A binder to this site must pair with the exposed edge of a β-strand while covering a neighbouring surface where hydrophobic side chains are interspersed with polar ones. The target is a DUF424 domain-containing protein from Halobacteria, and the binder is a nanobody.

Target sequence: MTDDEGTDAPADAKLLLTERETEEGLLVSVCDADVLGETFEDGELSLSVTEEFYGGDSASTEAVAASLARCDTANLVGEMAVEIAIDEGFVDEANVLDIDGTRHAQLLWM

Starting nanobody: QVQLQESGGGLVQAGGSLRLSCAASGSIFLLDSMGWYRQAPGKQREFVAISWPDITRIAGSVKGRFTISRDNAKNTVYLQMNSLEPEDTAVYYCNVSRLYGSYWGQGTQVTVSA

All structures and binding changes here are computed predictions, with no laboratory measurement behind them. Residues are numbered sequentially along each chain, not by an antibody scheme.

Initially, the binder's CDR2 residues Asp54, Thr56 and Ile58 pair backbone to backbone with target Ser48, Ser46 and Glu44. CDR1 lies against target Glu24, Leu27, Phe53 and Thr73, and CDR3 reaches target Met110. Each trial edits the best design so far, called the incumbent.

Trial 1 is I28V/I55M. Binder Ile28 has no steady contact, while Ile55 rests against target Leu47 and His104. Predicted binding is improved, and both edits are kept. Met55 retains those partners and adds target Leu45 and Leu97, whereas Val28 remains uninvolved. Methionine's longer reach into a hydrophobic patch is the likely benefit, although the edits are not tested separately.

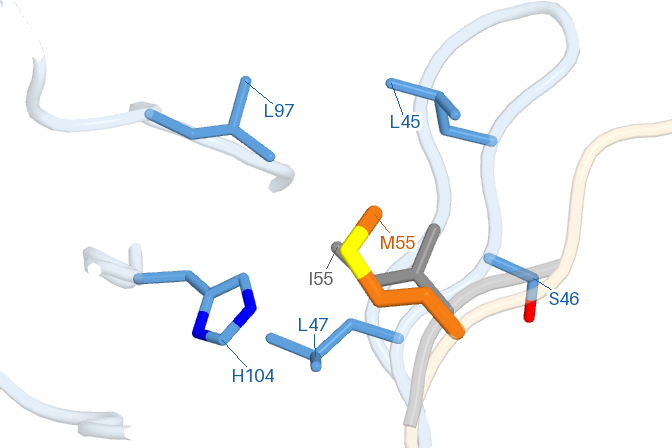
I55M among target Leu45, Leu47, Leu97 and His104, with the old side chain gray, the new one orange and the target's residues blue. Throughout, dashed lines are the polar contacts of just the one model drawn; the description keeps to bonds found in a majority of the models.

Trial 2, L99R, replaces a CDR3 leucine that touches target Met110. The modelled interface improves, and Arg99 joins the incumbent. It contacts both Leu108 and Met110 of the target, probably because arginine's long aliphatic stem can lie across nonpolar groups while its charged tip stays solvated.

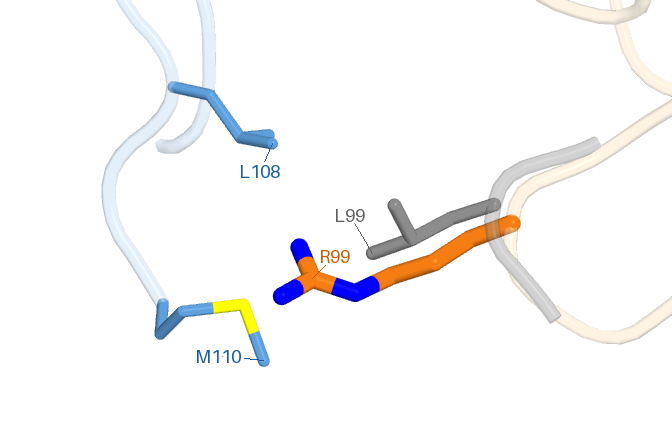
L99R beside target Leu108 and Met110.

Trial 3 is L30A/D54M. Binder Leu30 touches target Leu27 and Phe53. Binder Asp54 sits against target Leu47, Phe53 and Tyr54, hydrogen bonding to Tyr54, Asn75 and His104. Predicted binding is greatly reduced. The binder cannot be placed reliably, so the cause is uncertain, but alanine offers less packing and methionine cannot reproduce a carboxylate's hydrogen bonds.

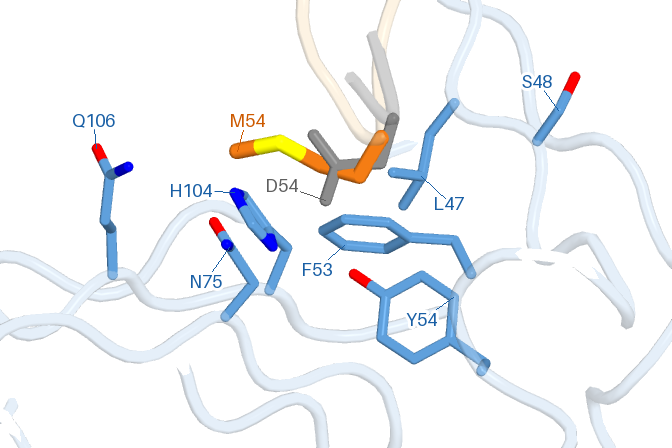
D54M with target Tyr54, Asn75 and His104.

In trial 4, D54P/R99G replaces that same aspartate and the arginine lying over target Leu108 and Met110. The modelled interface deteriorates. Binder Pro54 keeps the backbone bond to target Ser48 but makes no side-chain hydrogen bonds, and Gly99 has no steady partner. Either loss could be responsible.

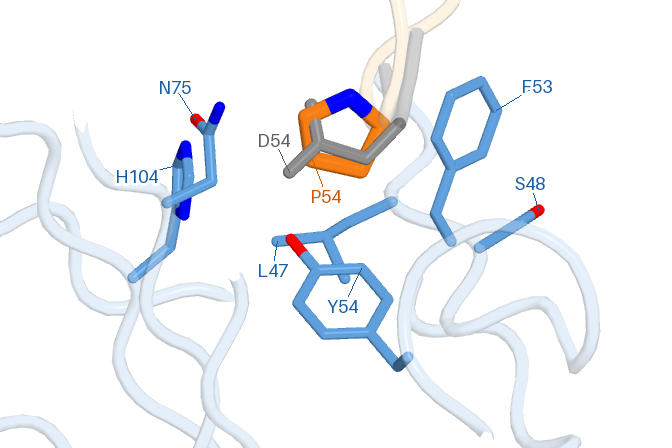
D54P near target Ser48, Tyr54 and His104.

Trial 5 makes the single edit M55V, where methionine touches target Leu45, Leu47, Leu97 and His104. It is predicted to weaken binding sharply. Valine reaches only Leu47 and His104, as the original isoleucine did, suggesting that β-branched side chains are too short to fill this patch.

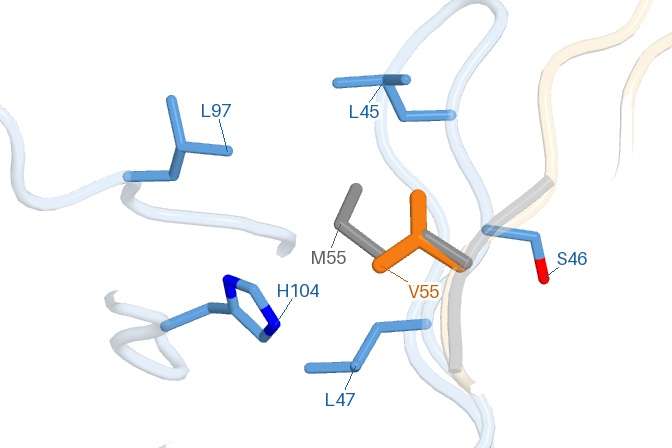
M55V among target Leu45, Leu47, Leu97 and His104.

Trial 6 is R57E/I58L. Binder Arg57 lies along target Glu44 and Leu45 and forms a salt bridge with Glu44, whose backbone pairs with binder Ile58. Predicted binding is reduced. The packing and backbone bond survive, but the salt bridge does not. Placing like charges together plausibly contributes.

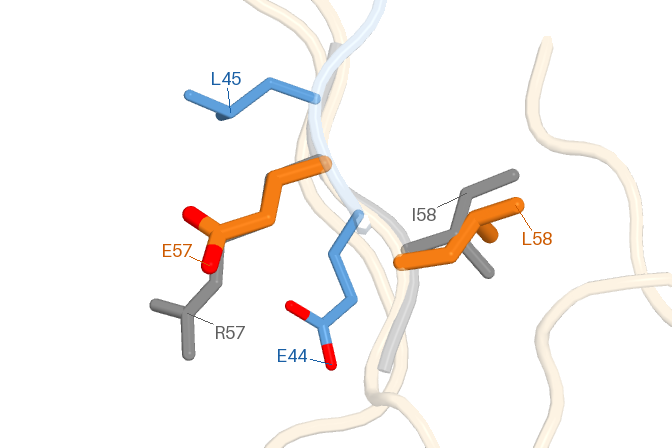
R57E/I58L beside target Glu44 and Leu45.

Trial 7, L31I/R57A, changes that arginine along with binder Leu31, which touches target Leu27 and Thr73. The pair is predicted to weaken binding. Ile31 trades target Thr73 for Glu24, and Ala57 only grazes the target strand. Losing the arginine's charge and packing may matter even without repulsion.

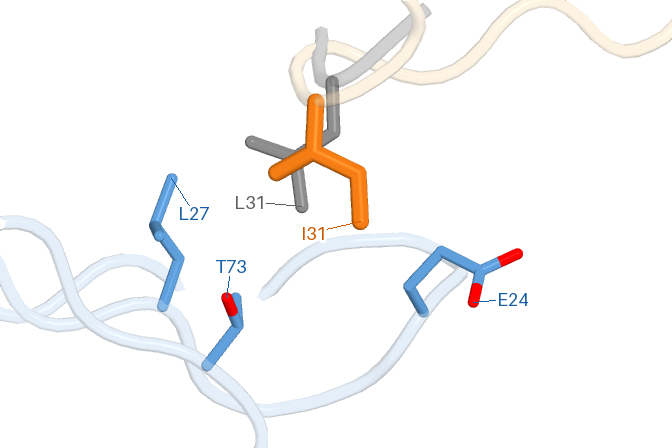
L31I near target Glu24, Leu27 and Thr73.

Trial 8, D54E/R57L, lengthens the acid bonded to target Tyr54, Asn75 and His104 and replaces the partner of target Glu44. The modelled interface deteriorates severely, leaving no dependable binding arrangement. Disturbing two polar anchors together is a possible cause.

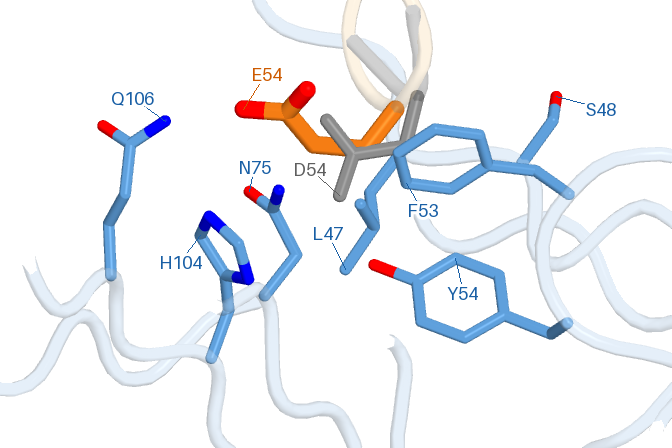
D54E with target Tyr54, Asn75, His104 and Gln106.

Trial 9, D54E/R57Y, alters the same contacts but offers target Glu44 and Leu45 an aromatic ring. Predicted binding is again greatly reduced, and the binder's placement is uncertain. Tyrosine apparently rescues this combination no better than leucine.

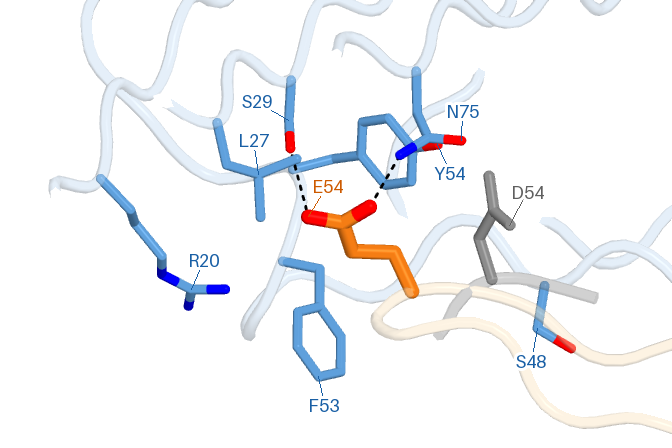
D54E with target Arg20, Phe53, Tyr54 and Asn75.

Trial 10 is I58Y alone, at a residue that meets target Glu44 through its backbone. The edit is predicted to weaken binding greatly. Tyr58 keeps that hydrogen bond, so the contacts do not explain the result.

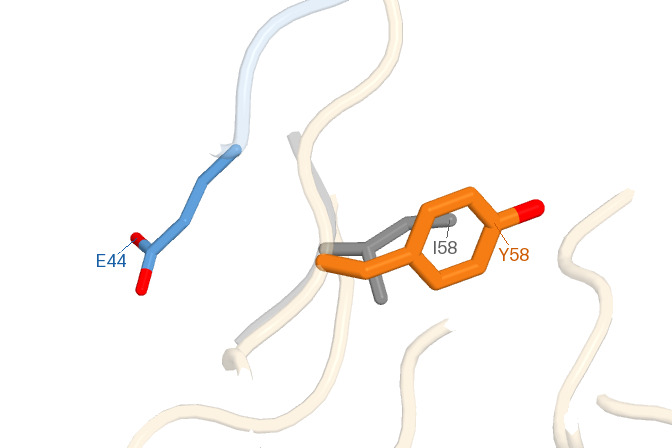
I58Y beside target Glu44.

Trial 11, D54H/T56Q, changes the binder residues paired with target Ser48 and Ser46. Predicted binding is reduced. Both backbone bonds persist, but His54 hydrogen bonds only to target Asn75 among the aspartate's side-chain partners, and binder Leu31 and Met55 lose packing. The ring may fit poorly, although Gln56 could also contribute.

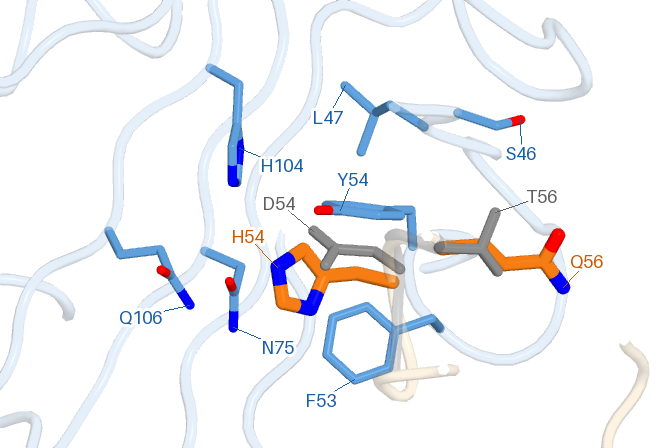
D54H/T56Q near target Ser46, Tyr54 and Asn75.

Trial 12 is L31N/G101K. Binder Leu31 touches target Leu27 and Thr73, while Gly101 has no steady contact. The modelled interface improves, and both edits are carried forward. Asn31 preserves the packing and adds hydrogen bonds to target Thr73 and Asn75. Elsewhere, binder Phe29 reaches target Met110, and binder Arg99 bonds to the backbone of target Leu108. An amide of roughly leucine's size probably suits these polar neighbours, though Lys101, itself without a steady contact, may help indirectly.

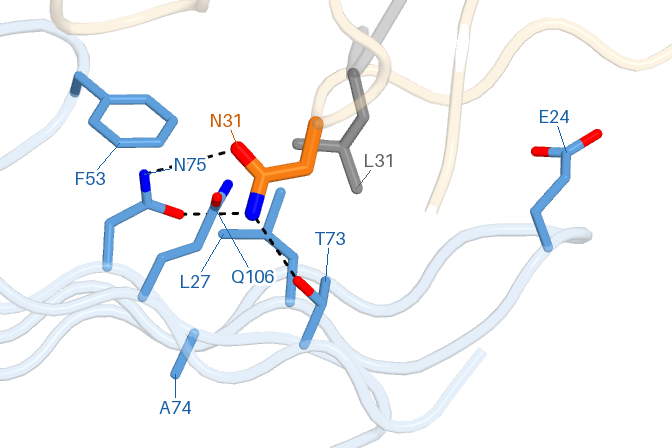
L31N among target Leu27, Thr73 and Asn75.

In trial 13, S27Y/P53R replaces a serine that brushes target Glu24 and a proline resting on target Phe53. Predicted binding is sharply reduced. Tyr27 finds no partner. Arg53 bonds to target Thr73 and Asn75, but the binder shifts and its Asn31 loses the bond to Thr73. The new contacts seem to come at the expense of established ones.

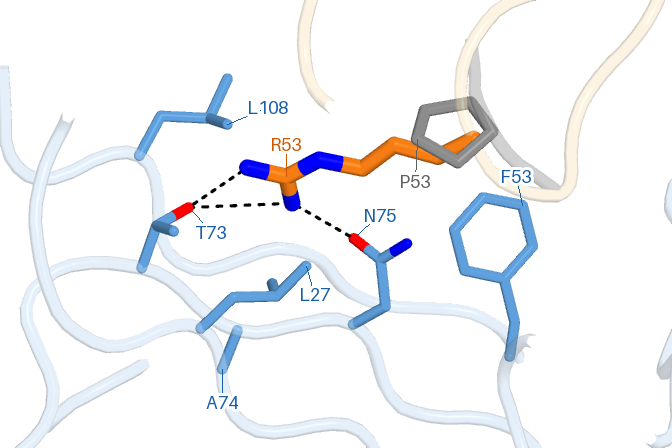
P53R near target Phe53, Thr73 and Asn75.

Trial 14, S27E/D54E, changes the serine near target Glu24 and the aspartate bonded to target Tyr54, Asn75 and His104. The modelled interface deteriorates greatly. Glu27 makes no steady contact, while Glu54 keeps the hydrogen bonds but loses target Phe53. The extra methylene may strain the fit, or binder Glu27 may be repelled by target Glu24.

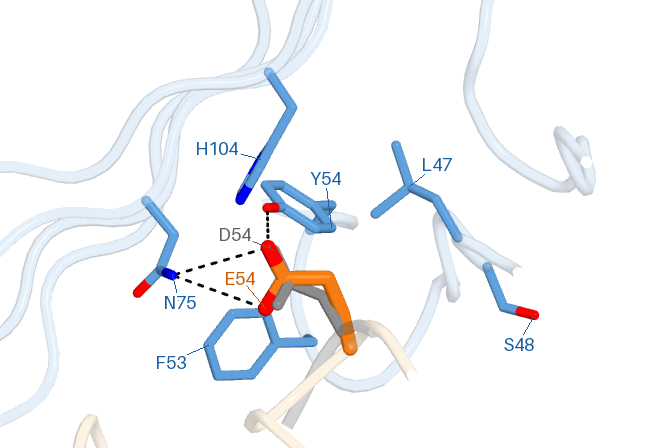
D54E among target Phe53, Tyr54, Asn75 and His104.

Trial 15 is P53G/R99K, at the proline against target Phe53 and the arginine bonded to target Leu108. The pair is predicted to weaken binding severely. Gly53 scarcely reaches its partner, Lys99 has no steady contact, and CDR1 loses packing. Glycine may loosen the loop, and positive charge alone seems unable to reproduce arginine's contacts.

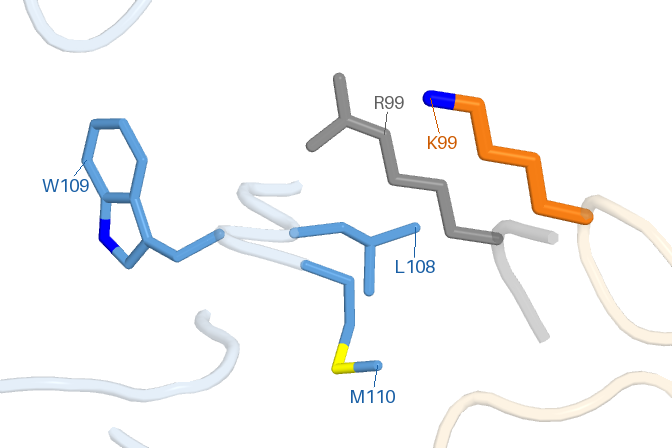
R99K beside target Leu108, Trp109 and Met110.

Trial 16, N31K/R99L, replaces the binder's hydrogen-bond partners for target Thr73, Asn75 and Leu108. Predicted binding is greatly reduced. Lys31 instead forms a salt bridge with target Glu24, and Leu99 only skims target Met110. The new ion pair probably cannot repay the lost bonds and packing.

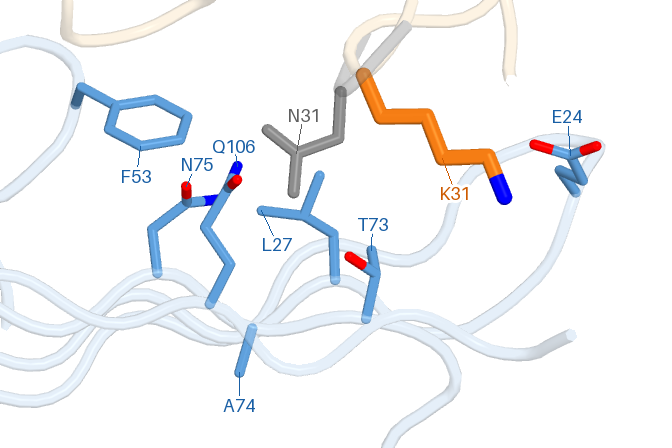
N31K near target Glu24, Thr73 and Asn75.

Trial 17, F29W/D54G, enlarges the ring touching target Glu24 and Met110 and removes the side chain bonded to target Tyr54, Asn75 and His104. The modelled interface deteriorates. Trp29 adds a hydrogen bond to target Glu24, and binder Trp52 gains one to target His104, but Gly54 retains only its backbone bond. The gains may partly offset the missing carboxylate.

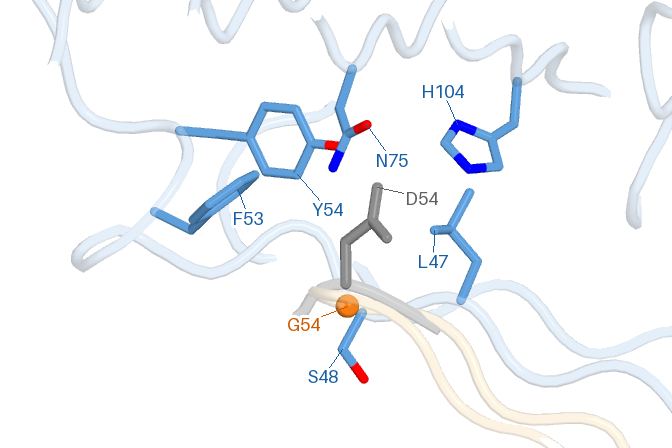
D54G with target Ser48, Tyr54, Asn75 and His104.

Trial 18, D54W/R57Y, substitutes aromatics for that aspartate and for the arginine paired with target Glu44. A large reduction in predicted binding follows. Trp54 touches target Phe53, Asn75 and Gln106 but loses even the backbone bond to Ser48, while Tyr57 exchanges the salt bridge for a hydrogen bond. The indole is probably too bulky to preserve the pairing there.

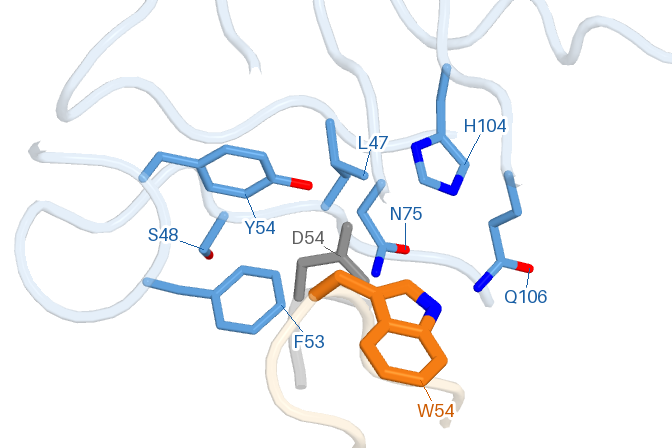
D54W near target Ser48, Phe53, Asn75 and Gln106.

Trial 19 is S27R/L30I, at the serine grazing target Glu24 and the leucine against target Leu27 and Phe53. Predicted binding is essentially unchanged, so the incumbent stays. Binder Arg27 bonds to the backbone of target Glu23, but Ile30 loses target Phe53 and other CDR1 packing thins. The gain and losses may cancel.

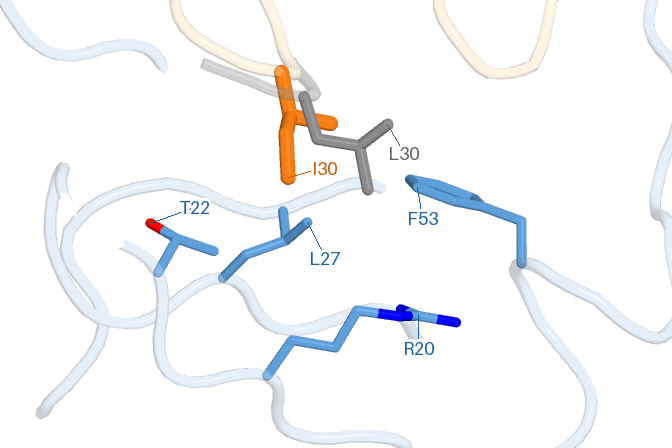
L30I beside target Leu27 and Phe53.

The best design is the incumbent from trial 12, carrying I28V/L31N/I55M/L99R/G101K. Its interface is confidently modelled, and its predicted binding is greatly improved over the start.

Final nanobody: QVQLQESGGGLVQAGGSLRLSCAASGSVFLNDSMGWYRQAPGKQREFVAISWPDMTRIAGSVKGRFTISRDNAKNTVYLQMNSLEPEDTAVYYCNVSRRYKSYWGQGTQVTVSA

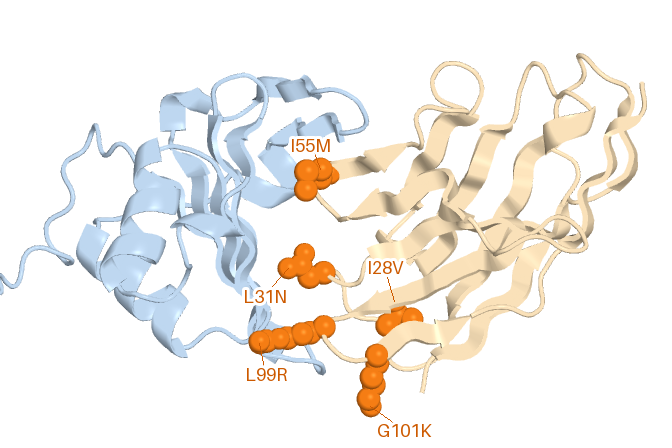
The final complex, with the target pale blue, the binder pale orange and side chains that differ from the start as orange spheres.

The predictions favor a binder whose positions 54, 56 and 58 pair with the target strand from Glu44 to Ser48. Position 54 appears to need aspartate, a short acid able to bond to target Tyr54, Asn75 and His104. Every design replacing it fares worse, though each also carries a second edit. Beside it, the predictions favor a long, flexible methionine at 55 for target Leu47 and Leu97, arginine at 57 for target Glu44, and proline at 53 against target Phe53.

Around this core, they favor hydrophobic residues at binder positions 29 and 30, a small amide at 31 for target Thr73 and Asn75, and arginine at 99 for target Leu108. Single edits argue directly against valine at 55 and tyrosine at 58. Paired edits suggest avoiding bulk at 53 and 54, an acid at 57, and new polar contacts that displace existing ones.